# Antibody Fv design against a Streptococcus phage protein

The target is a phage protein from Streptococcus, possibly a single domain of it. Its site combines a face of strands with a neighbouring loop.

Target sequence: MKNRIIDVFKVVNCLLVITVENPDFEDLRVNQFVKIGDKKYRVRSVPMIHSTPPQSVLNRDTFTIDYTDDEWLDKEAVFTTN

Starting Fv: VH: EVQLQESGPSLVKPSQTLSLTCSVTGDSVARNDWSWIRKFPGNKLEYMGYIDYKGKAHYHPSLKSRISITRDTSKNQHYLQLSSVTTEDTATYYCANNGLDYWGEGTLVTVSA VL: DIVLTQSPATLSVTPGDSVSLSCRASQSVEVLLHWYQQKSHESPRLLIKYIVRLMSGIPSRFSGSGSGTDFTLSINSVETEDFGMYFCQQSYSSPVTFGGGTKLEIK

This is the structural model for those sequences.
Amino acid sequence: MKNRIIDVFKVVNCLLVITVENPDFEDLRVNQFVKIGDKKYRVRSVPMIHSTPPQSVLNRDTFTIDYTDDEWLDKEAVFTTN
Amino acid sequence: EVQLQESGPSLVKPSQTLSLTCSVTGDSVARNDWSWIRKFPGNKLEYMGYIDYKGKAHYHPSLKSRISITRDTSKNQHYLQLSSVTTEDTATYYCANNGLDYWGEGTLVTVSA
Amino acid sequence: DIVLTQSPATLSVTPGDSVSLSCRASQSVEVLLHWYQQKSHESPRLLIKYIVRLMSGIPSRFSGSGSGTDFTLSINSVETEDFGMYFCQQSYSSPVTFGGGTKLEIK
């Protein structure tokens, strides 16, 4: 499964910080869209000091979306590209 | 647990090349990104750059003309070279992982005539 | 470059006091603001990621707050092992930058 969500950190009333395994996004940009389950979110930020190692959860495997109470752990994130 | 250790000369003369080695245990250099950071006298920290898991290096713009970050995956090491050093390059040099949650012990490098 | 301005530069306290350290960014870094501790003769240690996420093994007397451009590291009831330097760091925009630090010292 590409982009399987393995960590969700909630910054309450602000953002979710989402980390995936097997990331397939190397040039993800702010304001691109991601589908998780049956919902669609706008990417708010992508941390800048990361790289995209295939096995790392700390690199270009992390993005933020607007806060939601939905439970997204273990779901697939599907990005639209430009 | 990831552990990092810097090594190299503690004294370098102006105009020479500063060369440091970071030895990594508990993770594969080939599978992650690895950063270099330095701390100047007066406690100012500067992120110098990193080498990504594909072997491509990325540098702070102010250092781009004189910095080189490389790796040897068979030795599980990565390296910093900084050419044409001046006394303003005197600092403690750290290697770290990309997330900056694992740091080496640091090595003080003094640039002095 | 995003400038992180930490204040005060030095904070002198007695163990048991509660303190707050400020970090202000020259532009929004959203939630991508992190805190490090560095004691004398040691490497930096990551305390908090994403403004508020306390790292494993960090005592609960440490906490973070803030948003956008204004951030605070709080230490409830300072202990003797807490003296040292504290740095904020942003990962929102290249290049990665650190604040100038706050020295927490014994009064």
């Amino acid at each position: 499964m590409k982009n399987r969500i393995i960590d969700v950190f909630k910054v309450v009333n602000c953002l979710l910080v989402i980390t995936v395994e097997n990331p397939d996004f190397e040039d993800l940009r702010v304001n691109q869209f991601v589908k998780i389950g049956d919902k669609k979110y706008r990417v708010r930020s992508v941390p800048m000091i990361h790289s995209t190692p295939p096995q790392s959860v700390l690199n270009r495997d992390t993005f933020t979306i607007d806060y939601t109470d939905d439970e997204w752990l273990d779901k697939e994130a599907v990005f639209t590209t430009n | 647990e990831v552990q990092l250790q810097e090594s190299g000369p503690s004294l370098v003369k102006p105009s020479q090349t500063l060369s440091l080695t970071c030895s990594v245990t508990g993770d594969s250099v080939a599978r992650n990104d690895w950063s270099w950071i330095r701390k100047f006298p007066g406690n100012k920290l500067e992120y110098m750059g990193y080498i990504d898991y594909k072997g491509k290096a990325h540098y702070h713009p102010s250092l781009k003309s004189r910095i080189s970050i490389t790796r040897d995956t068979s030795k599980n090491q990565h390296y910093l070279q900084l050419s044409s050093v001046t006394t303003e390059d005197t600092a403690t040099y750290y290697c770290a992982n990309n997330g900056l949650d694992y740091w080496g012990e640091g090595t003080l490098v003094t640039v002095s005539a | 470059d995003i400038v992180l301005t930490q204040s005060p530069a030095t904070l002198s306290v007695t163990p048991g006091d509660s303190v707050s350290l400020s970090c202000r960014a020259s532009q929004s870094v959203e939630v991508l603001l992190h805190w490090y501790q560095q004691k004398s003769h040691e490497s930096p240690r990551l305390l908090i990621k994403y403004i508020v996420r306390l790292m494993s093994g960090i005592p609960s007397r440490f906490s973070g707050s803030g948003s956008g451009t204004d951030f605070t590291l709080s230490i409830n009831s300072v202990e003797t092992e807490d003296f040292g330097m504290y740095f904020c760091q942003q990962s929102y925009s290249s290049p990665v930058t650190f604040g100038g630090g706050t020295k927490l010292e014994i009064k």

Residues are numbered sequentially along each chain. All structures and outcomes here are computed, and no experiment supports them. Each candidate is compared with the parent sequence, the best design up to that point.

1. Serine in place of heavy-chain Tyr53, with aspartate in place of both light-chain Tyr50 and Ser94, gives a predicted loss. No reliable pose emerges. Of the three original residues, only Tyr50 makes substantial contact, lying against the target's Phe9 and Val17. A charged carboxylate probably suits that nonpolar patch poorly.

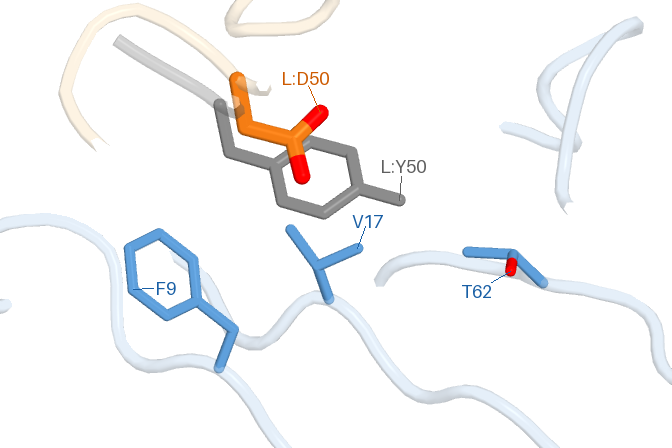
Aspartate in place of light-chain Tyr50 near target Phe9, Val17 and Thr62, with the old side chain gray, the new one orange and target residues blue. In every panel, a dashed line is a polar contact in that particular model; a bond that most other predictions lack is treated as absent in the text.

2. With asparagine in place of light-chain Val31 and serine in place of light-chain Val96, predicted binding is about the same. Position 31 trades the target's Val11 and Leu15 for Cys14, and position 96 trades Ile49 for Met48. Heavy-chain Lys54 loses its salt bridge to target Glu26. The new contacts may offset the old, but the parent stays.

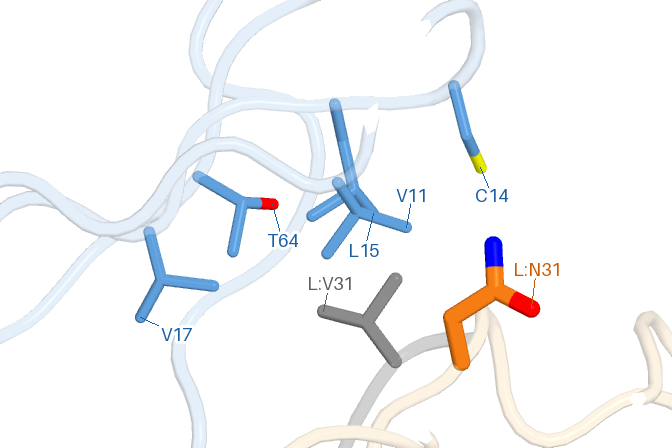
Asparagine in place of light-chain Val31, near target Val11, Cys14 and Leu15.

3. This light-chain candidate has aspartate in place of Glu30, methionine in place of Arg53 and tryptophan in place of Tyr92. It is predicted to bind more weakly, and its placement is uncertain. Originally Glu30 hydrogen-bonds to target Ser45, and Tyr92 rests against the same residue. Arg53 pairs with target Asp7 and lies on Phe9. Methionine cannot form that salt bridge, which may contribute.

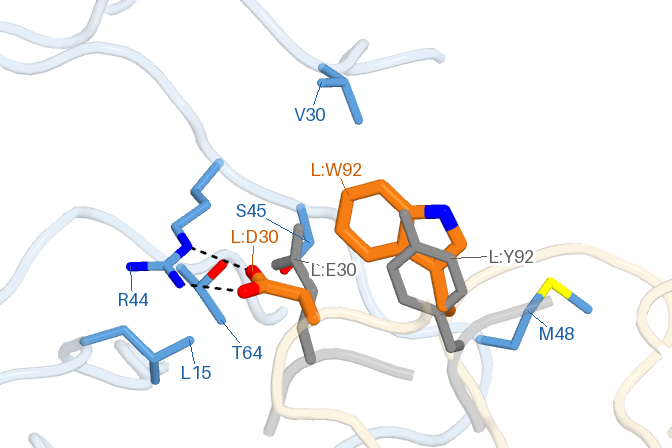
Aspartate in place of light-chain Glu30 and tryptophan in place of Tyr92, near target Arg44, Ser45 and Met48.

4. Phenylalanine in place of heavy-chain Leu100 and lysine in place of light-chain Leu32 bring a predicted loss. The leucines cover the target's Ile49 and Pro47 respectively, while the candidate has no dependable pose. A larger ring or a charge may fit badly against this nonpolar stretch.

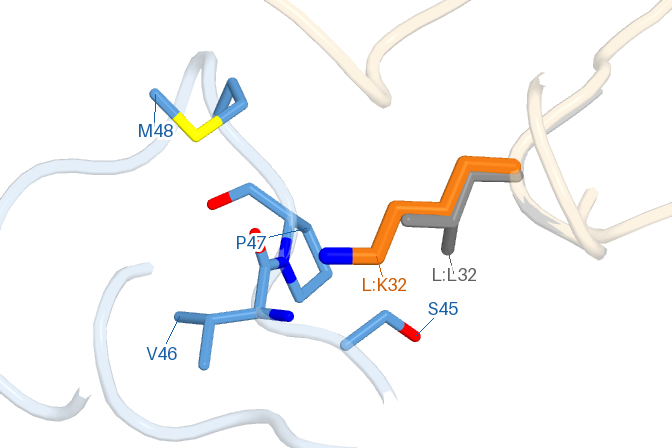
Lysine in place of light-chain Leu32, laid onto the parent's pose near target Val46, Pro47 and Met48.

5. Glycine in place of light-chain Tyr50 and alanine in place of light-chain Tyr92 also yield a predicted loss. The complex cannot be modelled with confidence. Both rings disappear, one from the target's Phe9 and Val17 and the other from Ser45, so lost packing is a likely cause.

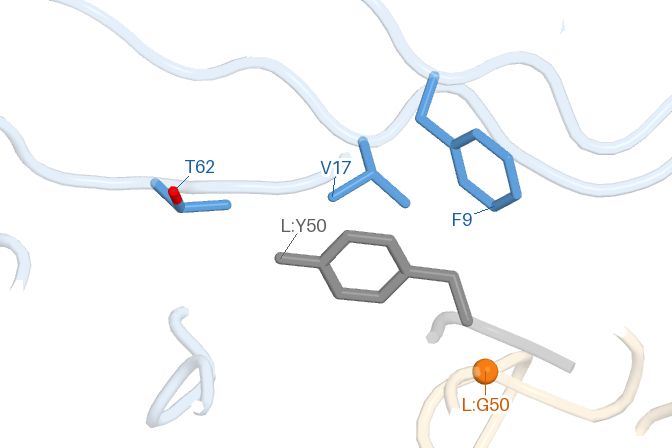
Glycine in place of light-chain Tyr50, near target Phe9, Val17 and Thr62.

6. Aspartate in place of light-chain Glu30, with valine in place of light-chain Ser91, gives a predicted gain. Position 30 exchanges its hydrogen bond to target Ser45 for a salt bridge with Arg44, and light-chain Tyr92 also leaves Ser45. Val91 keeps the backbone hydrogen bond to target Met48 and offers a more hydrophobic surface to Ile49. Either change could help, and both enter the parent sequence.

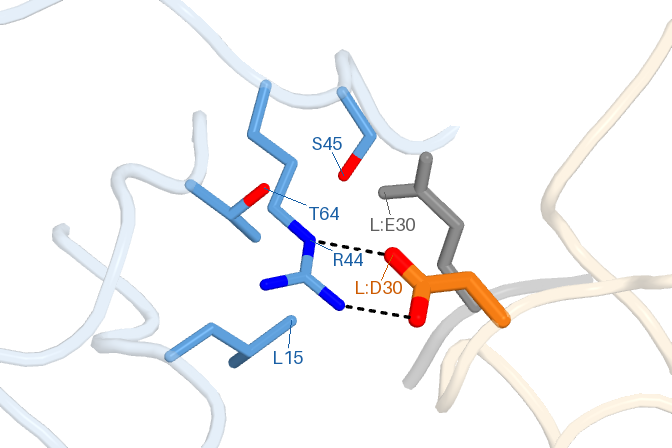
Aspartate in place of light-chain Glu30, near target Arg44 and Ser45.

7. Isoleucine in place of heavy-chain Asn98, glutamine in place of light-chain Arg53 and arginine in place of light-chain Val96 produce a large predicted loss. No clear pose remains. Asn98 only grazes the target, so the likelier causes are the missing charge opposite target Asp7 and a bulky cation where Val96 meets Met48 and Ile49.

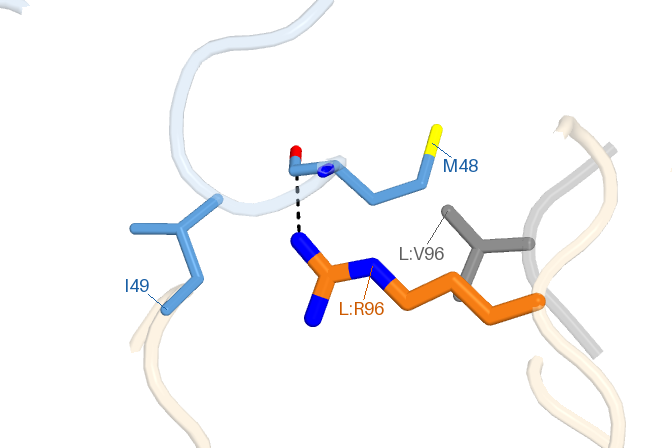
Arginine in place of light-chain Val96, near target Met48 and Ile49.

8. The candidate with aspartate in place of heavy-chain Tyr53, tyrosine in place of light-chain Leu32 and threonine in place of light-chain Ser94 is predicted to bind much more weakly. Its position on the target is unresolved. Tyr53 and Ser94 make little contact in the parent, so suspicion falls on Leu32, whose place against target Pro47 may not accommodate a ring.

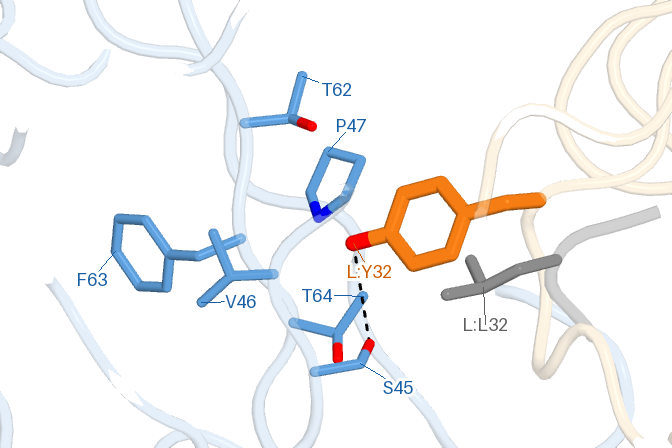
Tyrosine in place of light-chain Leu32, near target Ser45, Val46 and Pro47.

9. In the light chain, glutamate in place of Arg53, aspartate in place of Gln89 and alanine in place of Ser93 give a predicted loss. Glu53 still lies on target Phe9, but the salt bridge to Asp7 is gone and like charges may repel. Positions 89 and 93 remain marginal contacts. Light-chain Ser94 settles against target Met48, apparently without compensating.

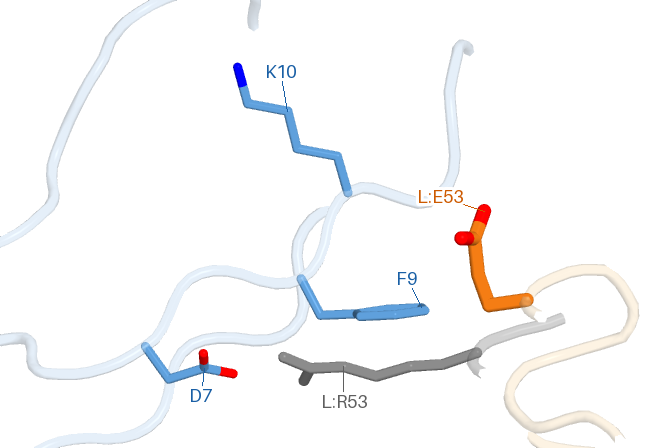
Glutamate in place of light-chain Arg53, near target Asp7, Phe9 and Lys10.

10. Leucine in place of heavy-chain Asn97, threonine in place of light-chain Leu32 and tyrosine in place of light-chain Val96 lead to a large predicted loss. No trustworthy pose is found. Asn97 merely brushes target Thr52. Threonine may cover Pro47 less well than leucine, and tyrosine may crowd Met48 and Ile49.

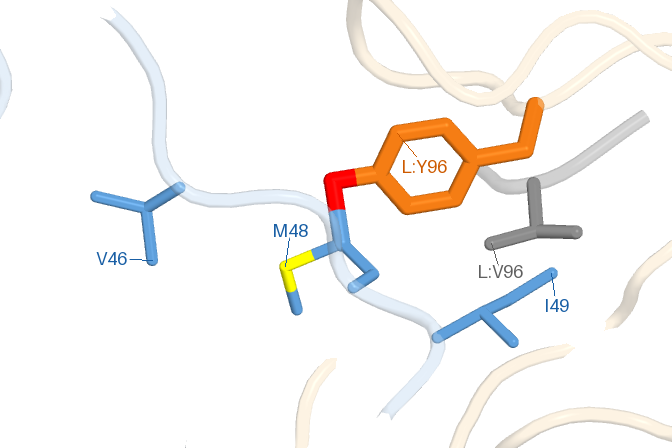
Tyrosine in place of light-chain Val96, near target Val46, Met48 and Ile49.

11. With glutamate in place of heavy-chain Asp101, methionine in place of light-chain Ile51 and serine in place of light-chain Val52, the Fv is predicted to bind much more tightly. Asp101 hardly reaches target Thr52, whereas the longer glutamate rests against it and hydrogen-bonds to its backbone. Met51 just meets target Val11, and Ser52 loosens the contact with Phe9. Light-chain Val31 and Tyr50 add contacts with target Cys14 and Pro47 respectively. Glutamate's reach is a plausible explanation, though it is not tested alone. All three changes carry forward.

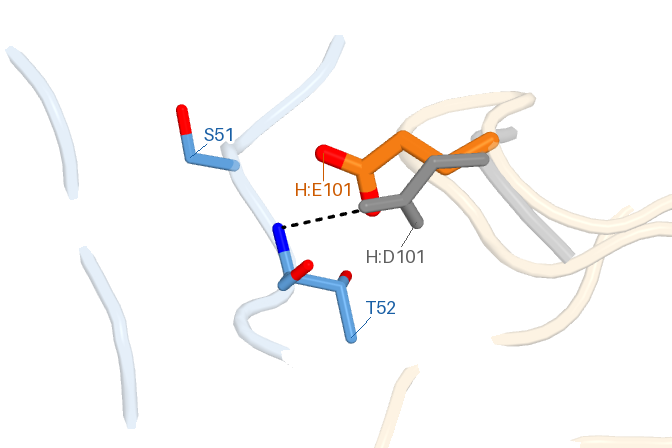
Glutamate in place of heavy-chain Asp101, near target Ser51 and Thr52.

12. Methionine in place of heavy-chain Leu100 and asparagine in place of light-chain Asp30 give a predicted loss. Met100 retains little of leucine's contact with target Ile49. Neutral Asn30 lies against target Leu15 and forms no salt bridge with Arg44, while light-chain Val31 leaves Cys14. Both packing and charge pairing appear to suffer.

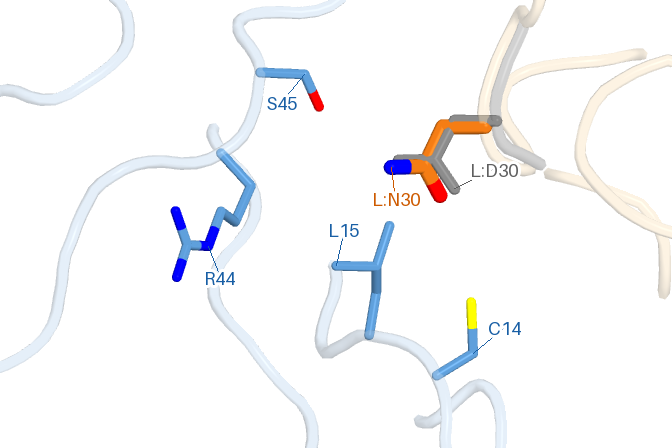
Asparagine in place of light-chain Asp30, near target Cys14, Leu15 and Arg44.

13. With glutamate in place of light-chain Asp30 and glycine in place of light-chain Ser52, the candidate is predicted to bind more weakly. Glu30 keeps the salt bridge to target Arg44 and also lies against it, and position 52 still only skims Phe9. Light-chain Val31 again loses target Cys14, but the contacts do not clearly explain the result.

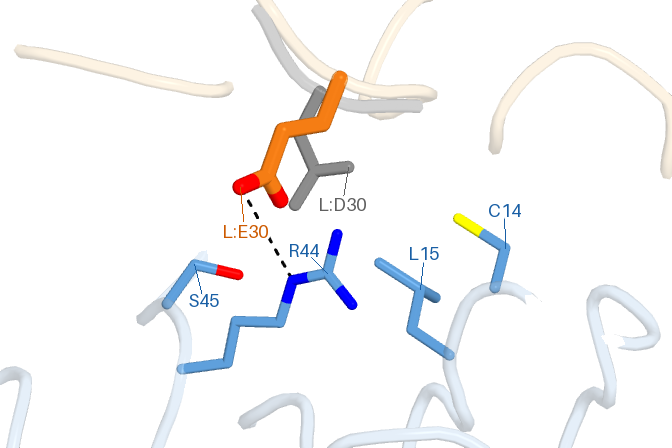
Glutamate in place of light-chain Asp30, near target Cys14, Leu15 and Arg44.

14. Isoleucine in place of light-chain Tyr50 and methionine in place of light-chain Ser93 cause a large predicted loss. Ile50 holds the target's Phe9 and Val17 but misses Pro47, suggesting that tyrosine's span matters. Position 93 remains at the edge of target Met48, and heavy-chain Arg31 gains a contact with Gln55.

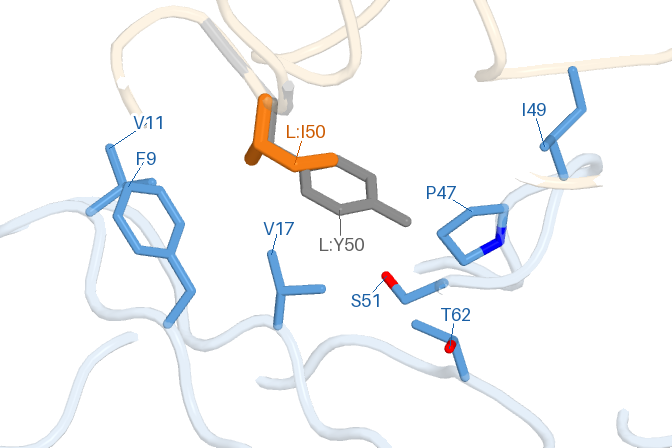
Isoleucine in place of light-chain Tyr50, near target Phe9, Val17 and Pro47.

15. Given proline in place of light-chain Val31 and phenylalanine in place of light-chain Tyr50, the Fv is predicted to bind much more weakly. Pro31 keeps target Val11 and Leu15 but loses Cys14, and Phe50 keeps Phe9 and Val17 but loses Pro47. Light-chain Asp30 parts from target Arg44, while Tyr92 returns to Ser45. Proline may distort its loop, so the missing tyrosine hydroxyl cannot be singled out.

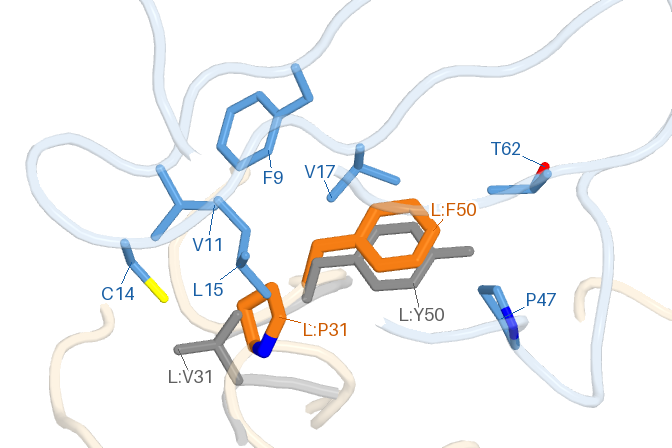
Phenylalanine in place of light-chain Tyr50 and proline in place of Val31, near target Phe9, Val11, Leu15 and Pro47.

16. In the heavy chain, serine in place of Ala30, serine in place of Asn97 and glycine in place of Asn98 give a predicted gain. Ser30 makes no stable contact, Ser97 still only brushes target Thr52, and Gly98 gives up most of the contact with Ile49. Heavy-chain Arg31 leaves target Leu58 and hydrogen-bonds to the backbone of Pro54 and Val57, while heavy-chain Asn32 bonds to Thr52. Light-chain Val96 loses target Ile49. Smaller side chains may let the target's loop settle against the heavy chain. All three changes are kept.

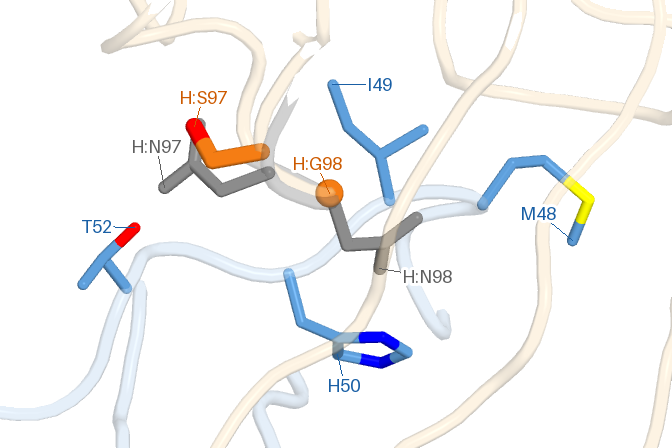
Glycine in place of heavy-chain Asn98 and serine in place of Asn97, near target Ile49, His50 and Thr52.

The best design combines the changes from candidates 6, 11 and 16. It has a confidently modelled interface and is predicted to bind much more tightly than the starting Fv.

Final Fv: VH: EVQLQESGPSLVKPSQTLSLTCSVTGDSVSRNDWSWIRKFPGNKLEYMGYIDYKGKAHYHPSLKSRISITRDTSKNQHYLQLSSVTTEDTATYYCASGGLEYWGEGTLVTVSA VL: DIVLTQSPATLSVTPGDSVSLSCRASQSVDVLLHWYQQKSHESPRLLIKYMSRLMSGIPSRFSGSGSGTDFTLSINSVETEDFGMYFCQQVYSSPVTFGGGTKLEIK

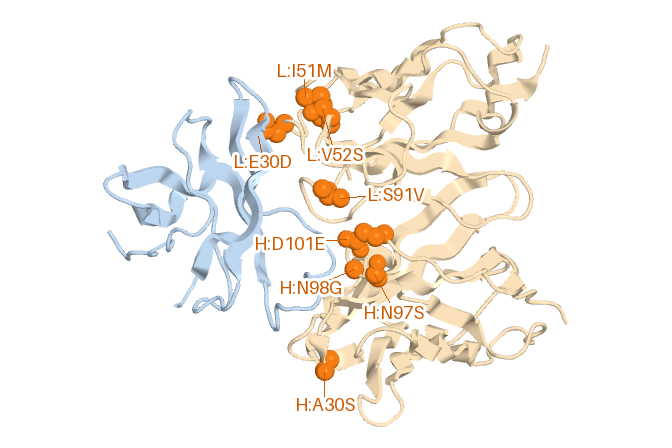
The final complex, with the target pale blue, the Fv pale orange and side chains that differ from the start as orange spheres.

## What the predictions favor

On the target's strands, the predictions favor nonpolar packing flanked by charge pairs. Light-chain Tyr50 spans target Phe9, Val17 and Pro47, and light-chain Val31 covers Val11, Cys14 and Leu15. Light-chain Arg53 supplies a positive charge for target Asp7, and Asp30 a short acid for Arg44.

Target Pro47 to Ile49 suits modest aliphatic side chains: heavy-chain Leu100 and light-chain Leu32, Val91 and Val96. Further along, the loop favors hydrogen-bond partners, supplied by heavy-chain Arg31, Asn32, Asp33 and Glu101, with small residues at heavy-chain 97 and 98. Backbone pairing links light-chain Val91 to target Met48 and heavy-chain Gly99 to His50.

The predictions argue against replacing light-chain Tyr50 or Leu32, removing the charge at light-chain 30 or 53, and putting bulky residues at light-chain 96. Every candidate combines changes, so these preferences for individual positions remain inferences.